# Editing a nanobody against a bacterial DUF5329 protein

Target, a bacterial DUF5329 domain-containing protein: MAPLFRAAFLWVLLTSPFPVAARHLAPVEEIEHLLVYIEQSGCAFIRNGREHSAAEARAHIEKKYSHVRDRVETAEEWIEYAAARSSLSGRPYRVLCNSAEMSSADWLRAELEKFRSE

Starting nanobody: EVQLLESGGGLVQAGDSLRLSCAASGRVSSIYGMGWFRQAPGKEREFVAAIEIGDGNTYYADSVKGRFTISRDNAKNTVYLQMNSLKPEDTAIYYCAALVFLTKDDSYPGPMRFYWGQGTQVTVSS

Folding the sequences together gives this model.
């Protein structure tokens, strides 16, 4: 009786490395996903101690990114340079979702990792 | 490159007001924002206030909010820091700063770089 060979076939199919390759080739696609994630979150965004809507947060980050596009090569750099903190004050951006507050950078990095694994 | 020239520092009494000025010259079309940092003796340089070019959004450190006001004269590429209700704790060298967008031809790391003025001394006696 060889049920292990059937399980091994299922295990090999479940461990295929190829489903995510296309997503890692397009930093612009990853950044657009994160912008949509911000806008559709229903969260409040805290910048320099002031609360902003999700739409306002997206608009602010897009504007900052538009000025530095030539020097941003990855979604990680985009998070660090445009979405993590105030460039002028250095104060970290925060996100407030359902009364839970966290670093905007960590929140976005978690979503990027999820997007790349799917 | 950007050059920054501060003025308006001095010696005042607690409760007095001062107005600092900072004029920018050189590569001014690439400035993202301008602001003020300060450094007291034996302390690290700290953020005071800043204004974004274009949108005019302003930001303040918690310790100066409500007492200090930053403003800009676009025609002169000049920012001002109005400092009211000064306290001895405000004693420091005040540095003007300009944050400049870098292009892919710039050799410095990251997307932006600060340029600094020479500093102007503000002393508030008790």
């Amino acid at each position: 009786m060889a049920p292990l060979f059937r399980a091994a076939f299922l295990w090999v199919l479940l461990t295929s490395p190829f489903p995510v390759a296309a997503r890692h080739l397009a930093p612009v696609e990853e950044i657009e996903h994160l912008l949509v994630y911000i806008e559709q979150s229903g969260c409040a965004f805290i910048r320099n101690g002031r609360e902003h809507s999700a739409a306002e947060a997206r608009a602010h980050i897009e504007k900052k990114y538009s000025h530095v596009r030539d020097r941003v090569e990855t979604a990680e750099e985009w998070i660090e340079y445009a979405a993590a903190r105030s460039s002028l004050s250095g104060r970290p951006y925060r996100v407030l979702c359902n009364s839970a507050e966290m670093s905007s950078a960590d929140w976005l990095r978690a979503e990027l990792e999820k997007f790349r694994s799917e | 490159e950007v050059q920054l020239l501060e003025s308006g520092g001095g010696l005042v009494q607690a409760g007095d007001s001062l107005r600092l000025s900072c004029a920018a010259s050189g590569r001014v079309s690439s400035i993202y924002g301008m602001g003020w940092f300060r450094q007291a003796p034996g302390k690290e340089r700290e953020f005071v206030a800043a204004i974004e070019i274009g949108d005019g959004n302003t930001y303040y450190a918690d310790s100066v909010k409500g007492r200090f006001t930053i403003s800009r004269d676009n025609a002169k590429n000049t920012v001002y820091l109005q400092m009211n209700s000064l306290k001895p704790e405000d004693t420091a060298i005040y540095y003007c700063a300009a944050l400049v967008f870098l292009t892919k031809d710039d050799s410095y790391p990251g997307p932006m770089r600060f340029y600094w003025g020479q500093g102007t001394q503000v002393t508030v006696s008790s």

The target site combines helical residues, including Lys64, His67, Val68 and Arg71, with loop residues, including Asn48, Ser87 and Leu88. All structures and outcomes here are computed; none was measured.

Numbering is sequential along each chain. Each candidate edits the best design so far, initially the starting nanobody. Edited residues always belong to the binder, and the residues they contact to the target.

## 1. Positions 59 and 108

Should tyrosine 59 to serine and tyrosine 108 to histidine go into affinity maturation? Tyr59 rests against target Asn48 and Leu88; Tyr108's backbone hydrogen-bonds to Arg71.

Prediction: Yes; they seem to boost binding, and both are kept. Ser59 retains only Asn48, His108 preserves the backbone bond, and binder Tyr32 gains Lys64. Neither edit can be credited alone.

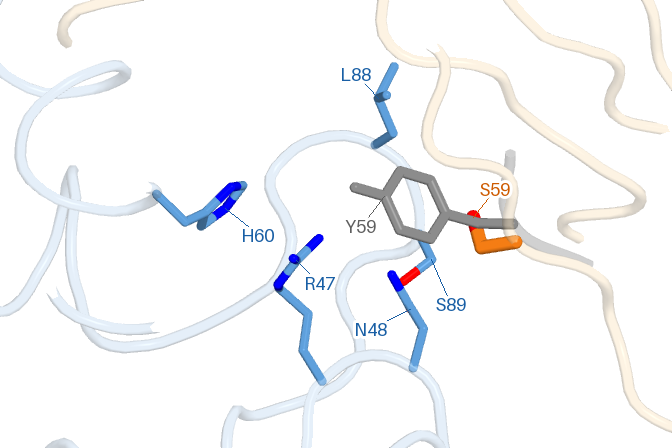
Tyrosine 59 to serine (old side chain gray, new orange), with target Asn48 and Leu88 in blue. Throughout, dashed lines are the polar contacts of just the one model drawn; some don't hold up in repeat predictions, and the text doesn't count them.

## 2. Positions 52 and 104

How would glutamate 52 to leucine and lysine 104 to glutamine change the interaction? Glu52 grazes target His60 and Leu88, and Lys104 grazes Asp70 and Arg71.

Prediction: They would weaken it greatly, and are dropped. No reliable binding arrangement emerges. Removing two charges may matter beside this charged surface, though the sparse original contacts explain little.

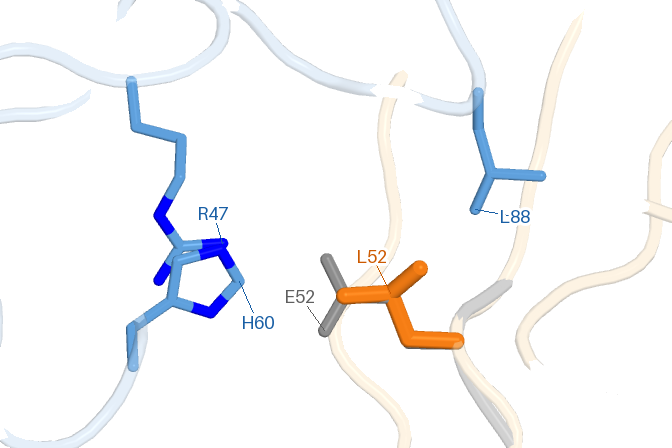
Glutamate 52 to leucine, overlaid on the earlier pose, with target Arg47, His60 and Leu88.

## 3. Positions 106 and 112

Would you expect aspartate 106 to arginine and methionine 112 to tyrosine to destabilise the complex? Asp106's backbone bonds to target Arg71; Met112 contacts Lys64, Val68 and Ser87.

Prediction: Yes, it is likely destabilised, so neither stays. Arg106 bonds to Arg71's backbone but brings like charges together, while Tyr112 only brushes Ser87. Repulsion and lost packing may both contribute.

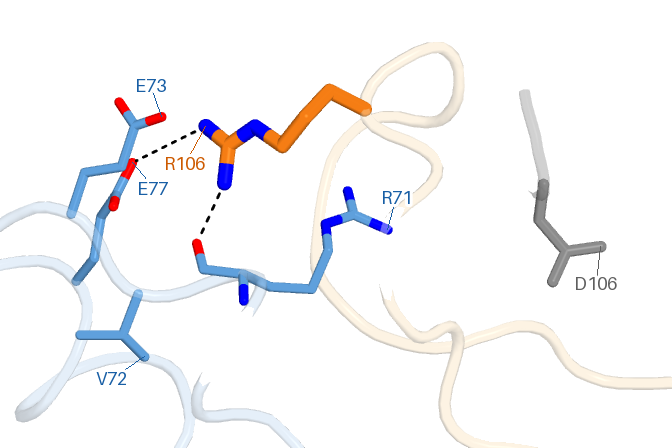
Aspartate 106 to arginine near target Arg71, Glu73 and Glu77, with the old binder overlaid on the new pose.

## 4. Positions 32 and 114

Should tyrosine 32 to alanine and phenylalanine 114 to leucine go forward? Both original rings lie against target Leu88, and Tyr32 also meets Lys64.

Prediction: No; they seem to undermine binding severely. Ala32 makes no lasting contact and Leu114 hardly reaches Leu88, suggesting that the smaller side chains leave this hydrophobic residue poorly covered.

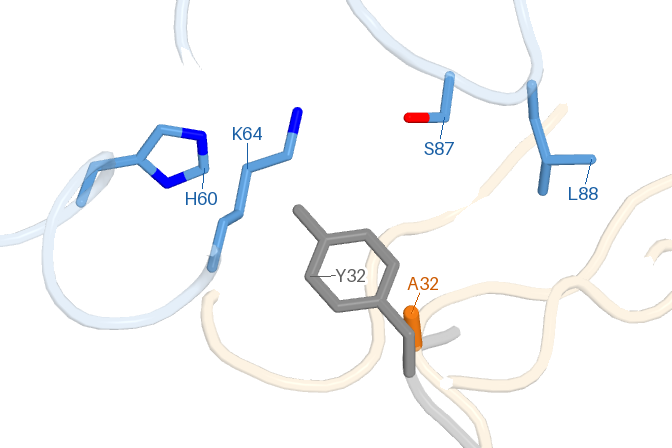
Tyrosine 32 to alanine, with target Lys64, Ser87 and Leu88.

## 5. Positions 101 and 103

How would phenylalanine 101 to tyrosine and threonine 103 to serine affect the interaction? Phe101 sits on target His67 and Val68; Thr103's backbone bonds to Arg71.

Prediction: They would weaken it, and are set aside. Both positions keep their contacts, but binder Met112 loses Lys64 and Val68, so these conservative edits may disturb neighbouring packing.

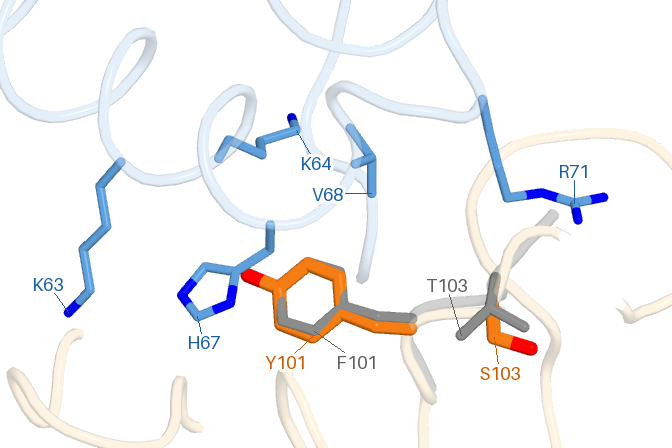
Phenylalanine 101 to tyrosine and threonine 103 to serine, with target His67, Val68 and Arg71.

## 6. Positions 99 and 106

Would leucine 99 to isoleucine and aspartate 106 to serine destabilise the complex? Leu99 touches target Ser87 and Leu88; Asp106's backbone holds Arg71.

Prediction: Yes, probably severely, and both are discarded. Ile99 loses Ser87, Ser106 loses the backbone bond, and binder Asp62's salt bridge to Arg91 disappears. Either edit might reshape CDR3, the nanobody's third binding loop.

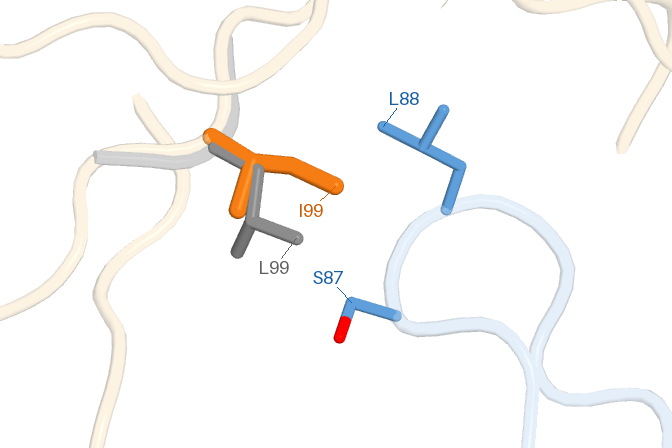
Leucine 99 to isoleucine, with target Ser87 and Leu88.

## 7. Positions 59 and 104

Should serine 59 to tyrosine and lysine 104 to arginine enter affinity maturation? Ser59 contacts target Asn48, while Lys104 skims Asp70 and Arg71.

Prediction: No; they seem to undermine binding. Tyr59 regains Leu88 and Arg104 forms a salt bridge with Asp70, but binder Tyr32 loses Lys64 and binder Met112 loses Ser87. Those losses may outweigh the gains.

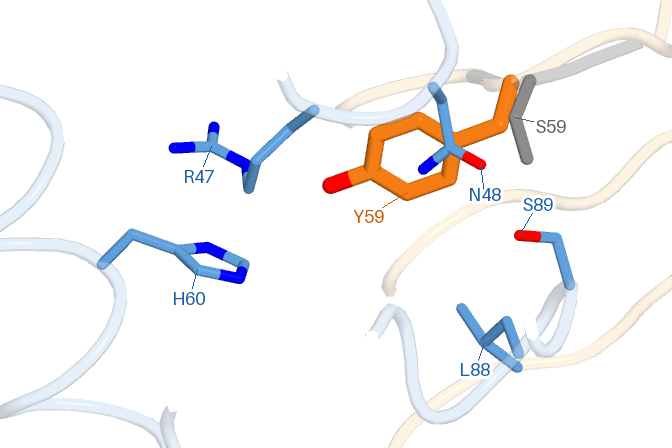
Serine 59 to tyrosine, with target Asn48 and Leu88.

## 8. Positions 104 and 112

How would lysine 104 to arginine and methionine 112 to glycine change the interaction? Lys104 skims target Asp70 and Arg71; Met112 lies against Lys64, Val68 and Ser87.

Prediction: They would strengthen it, making this the best design so far. Arg104 remains peripheral and Gly112 has no persistent contact, but binder Phe101 now reaches Lys64 and Ser87. Removing methionine's bulk may let that ring settle closer, though neither edit is tested alone.

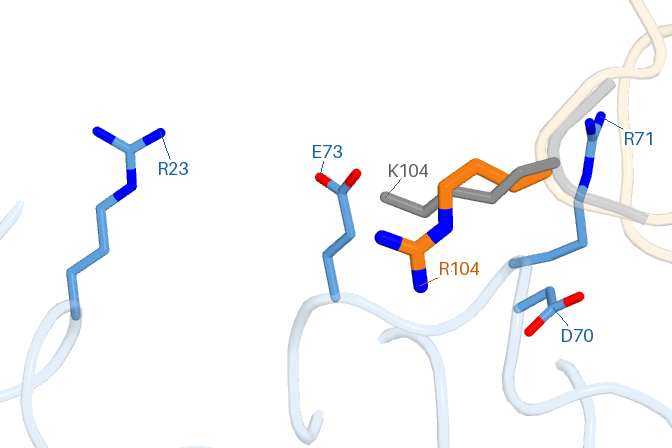
Lysine 104 to arginine, with target Asp70, Arg71 and Glu73.

## 9. Positions 59 and 111

Would you expect serine 59 to alanine and proline 111 to valine to destabilise the complex? Ser59 meets target Asn48; Pro111 meets Val68 and Tyr81.

Prediction: No, stability likely stays about the same, and neither is adopted. The contacts persist and Val111 adds Arg71, suggesting that similarly sized side chains fit here.

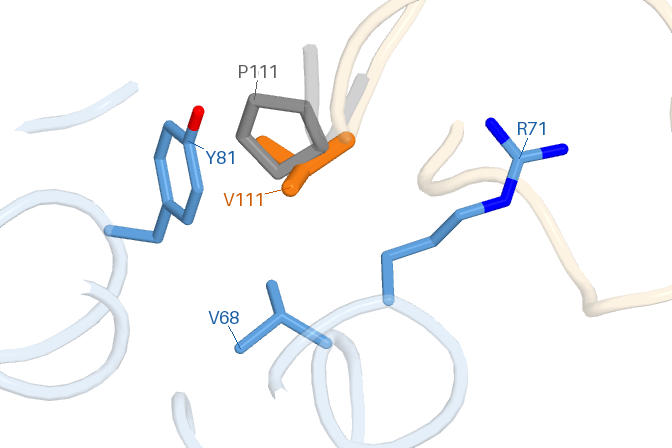
Proline 111 to valine, with target Val68, Arg71 and Tyr81.

## 10. Positions 32 and 51

Should tyrosine 32 to threonine and isoleucine 51 to tyrosine be carried forward? Tyr32 now spans target His67 and Leu88; Ile51 only brushes Leu88.

Prediction: No; binding seems to suffer greatly. Thr32 scarcely reaches His67, Tyr51 adds no contact, and binder Phe101 loses Lys64. Threonine is probably too short to bridge helix and loop, although bulk at 51 could also hurt.

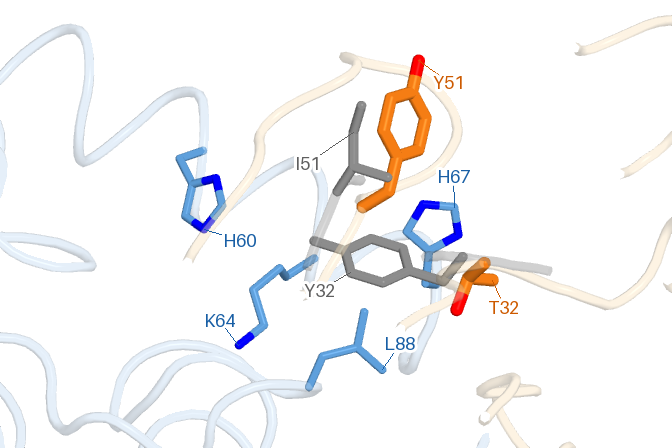
Tyrosine 32 to threonine and isoleucine 51 to tyrosine, with target His67 and Leu88.

## 11. Positions 57 and 114

How would asparagine 57 to isoleucine and phenylalanine 114 to leucine alter the interaction? Asn57 grazes target Arg47; Phe114 presses against Leu88.

Prediction: They would weaken it sharply, so neither stays. Ile57 has no lasting partner, Leu114 hardly meets Leu88, and binder Tyr32 loses Leu88. As in candidate 4, leucine may fail to fill the ring's place.

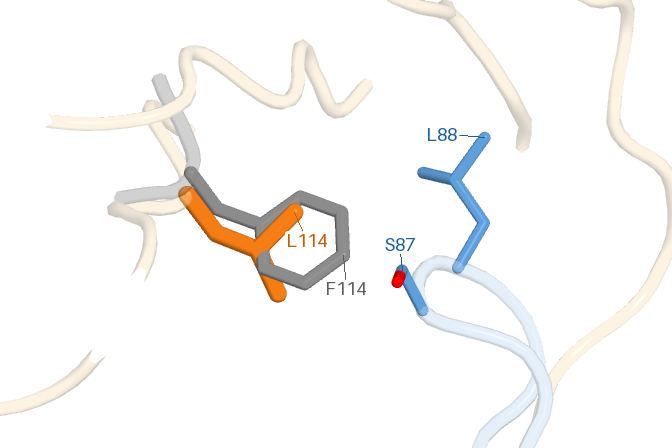
Phenylalanine 114 to leucine, with target Ser87 and Leu88.

## 12. Positions 99 and 104

Would leucine 99 to tyrosine and arginine 104 to lysine destabilise the complex? Leu99 contacts target Ser87 and Leu88; Arg104 lightly touches Asp70 and Arg71.

Prediction: No, it is likely stabilised, and both are kept. Tyr99 holds Ser87 and Leu88, and Lys104 rests against Asp70. Binder Tyr32 gains Ser87 as binder Phe101 loses it. The broader side chain at 99 may fit the target loop more snugly, though the restored lysine could contribute.

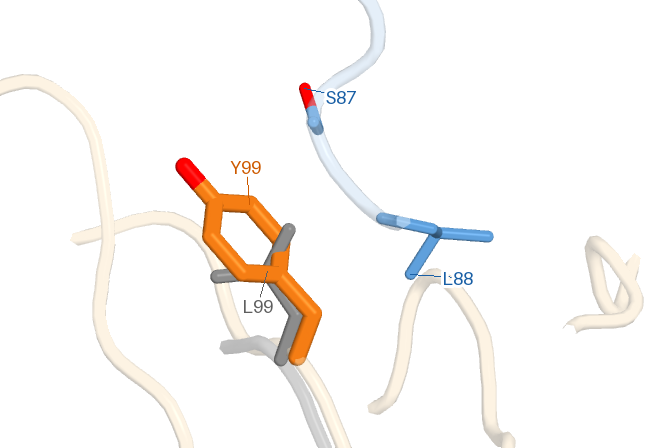
Leucine 99 to tyrosine, with target Ser87 and Leu88.

## 13. Positions 101 and 106

Should phenylalanine 101 to asparagine and aspartate 106 to tyrosine go into affinity maturation? Phe101 covers target His67 and Val68; Asp106's backbone bonds to Arg71.

Prediction: No; they seem to undermine binding severely. The nanobody cannot be placed reliably, leaving its contacts unknown. Small, polar asparagine probably covers Val68 poorly, and replacing Asp106 may unsettle CDR3.

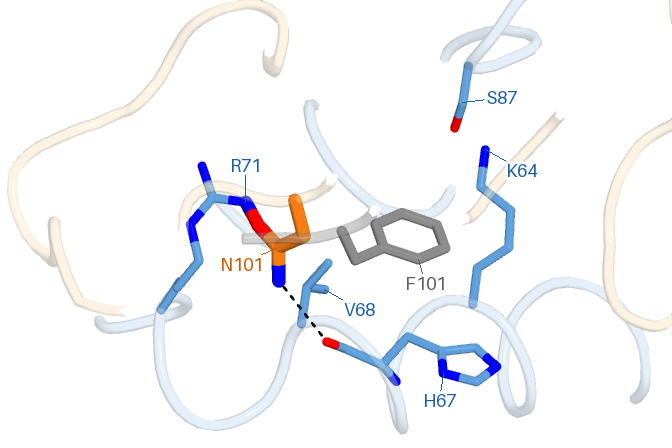
Phenylalanine 101 to asparagine, with target His67 and Val68.

## 14. Positions 99 and 106

How would tyrosine 99 to isoleucine and aspartate 106 to proline change the interaction? Tyr99 lies on target Ser87 and Leu88; Asp106's backbone engages Arg71.

Prediction: They would weaken it greatly, and are dropped. No dependable pose emerges. Isoleucine branches near the backbone and proline restricts it, so either could distort CDR3.

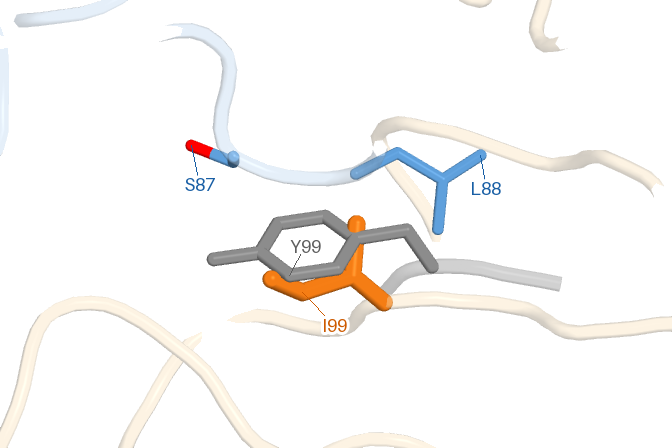
Tyrosine 99 to isoleucine, with target Ser87 and Leu88.

## 15. Positions 101 and 108

Would you expect phenylalanine 101 to isoleucine and histidine 108 to tyrosine to destabilise the complex? Phe101 touches target His67 and Val68; His108's backbone bonds to Arg71.

Prediction: Yes, probably by a lot, so neither is kept. Those contacts survive, but binder Tyr32 loses Ser87 and Leu88. The damage may be indirect, passing through neighbouring side chains.

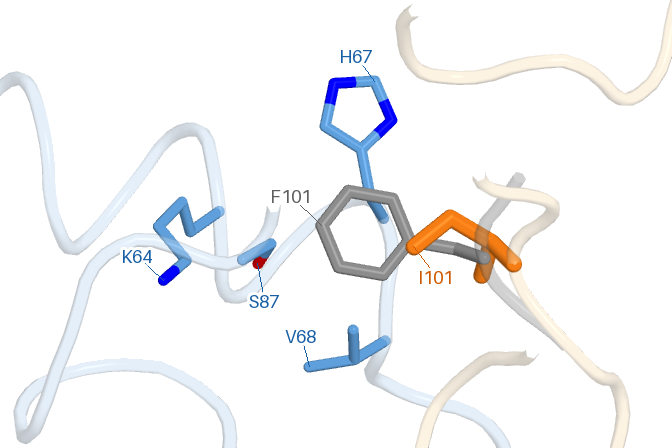
Phenylalanine 101 to isoleucine, with target His67, Val68 and Ser87.

## 16. Positions 57 and 59

Should asparagine 57 to serine and serine 59 to tyrosine go forward? Asn57 brushes target Arg47; Ser59 contacts Asn48.

Prediction: Optional; binding seems essentially unaffected, and the best design so far stands. Ser57 makes no stable contact, while Tyr59 adds Leu88. As in candidate 7, that extra contact brings no apparent net benefit.

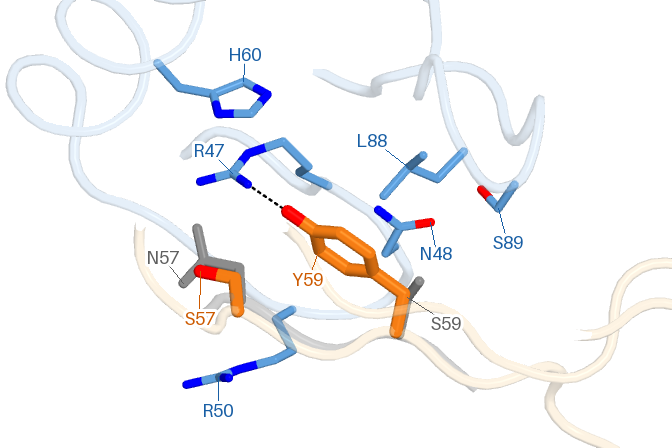
Serine 59 to tyrosine and asparagine 57 to serine, with target Arg47, Asn48 and Leu88.

## What does this target want?

Candidate 12 is the best overall, predicted to bind far better than the start. It carries Ser59, Tyr99, His108 and Gly112.

Final nanobody: EVQLLESGGGLVQAGDSLRLSCAASGRVSSIYGMGWFRQAPGKEREFVAAIEIGDGNTSYADSVKGRFTISRDNAKNTVYLQMNSLKPEDTAIYYCAAYVFLTKDDSHPGPGRFYWGQGTQVTVSS

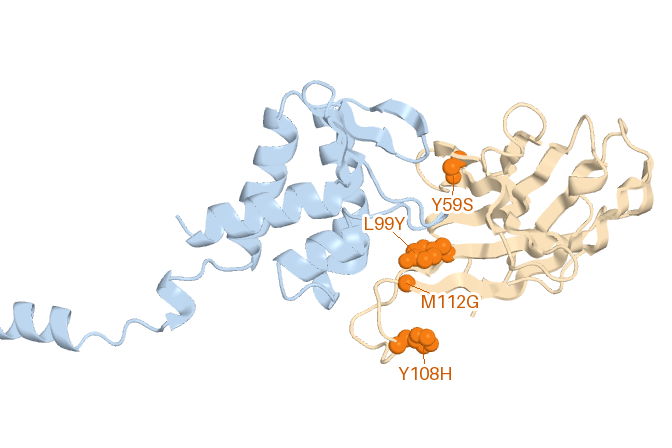
The final complex, target pale blue and binder pale orange, with side chains that differ from the start as orange spheres.

The predictions favor aromatic cover over the target's Ser87–Leu88 loop and neighbouring helix. Binder Tyr32, Phe47, Tyr99 and Phe114, with small Ala50, surround target Leu88, while binder Phe101 covers His67 and Val68.

They also favor a CDR3 shape that presents the backbone of binder residues 103, 106, 108 and 110 to target Arg71. Acidic side chains complement the site's other positive charges: binder Glu52 and Asp55 pair with Lys63, and binder Asp62 with Arg91. Glycine appears to suit binder position 112, while 59 accepts serine, alanine and, in one context, tyrosine.

Because edits come in pairs, individual preferences remain inferences. The predictions argue against shrinking the binder's rings at 32 or 114, replacing Phe101 or Asp106, and placing isoleucine at 99 or tyrosine at 112.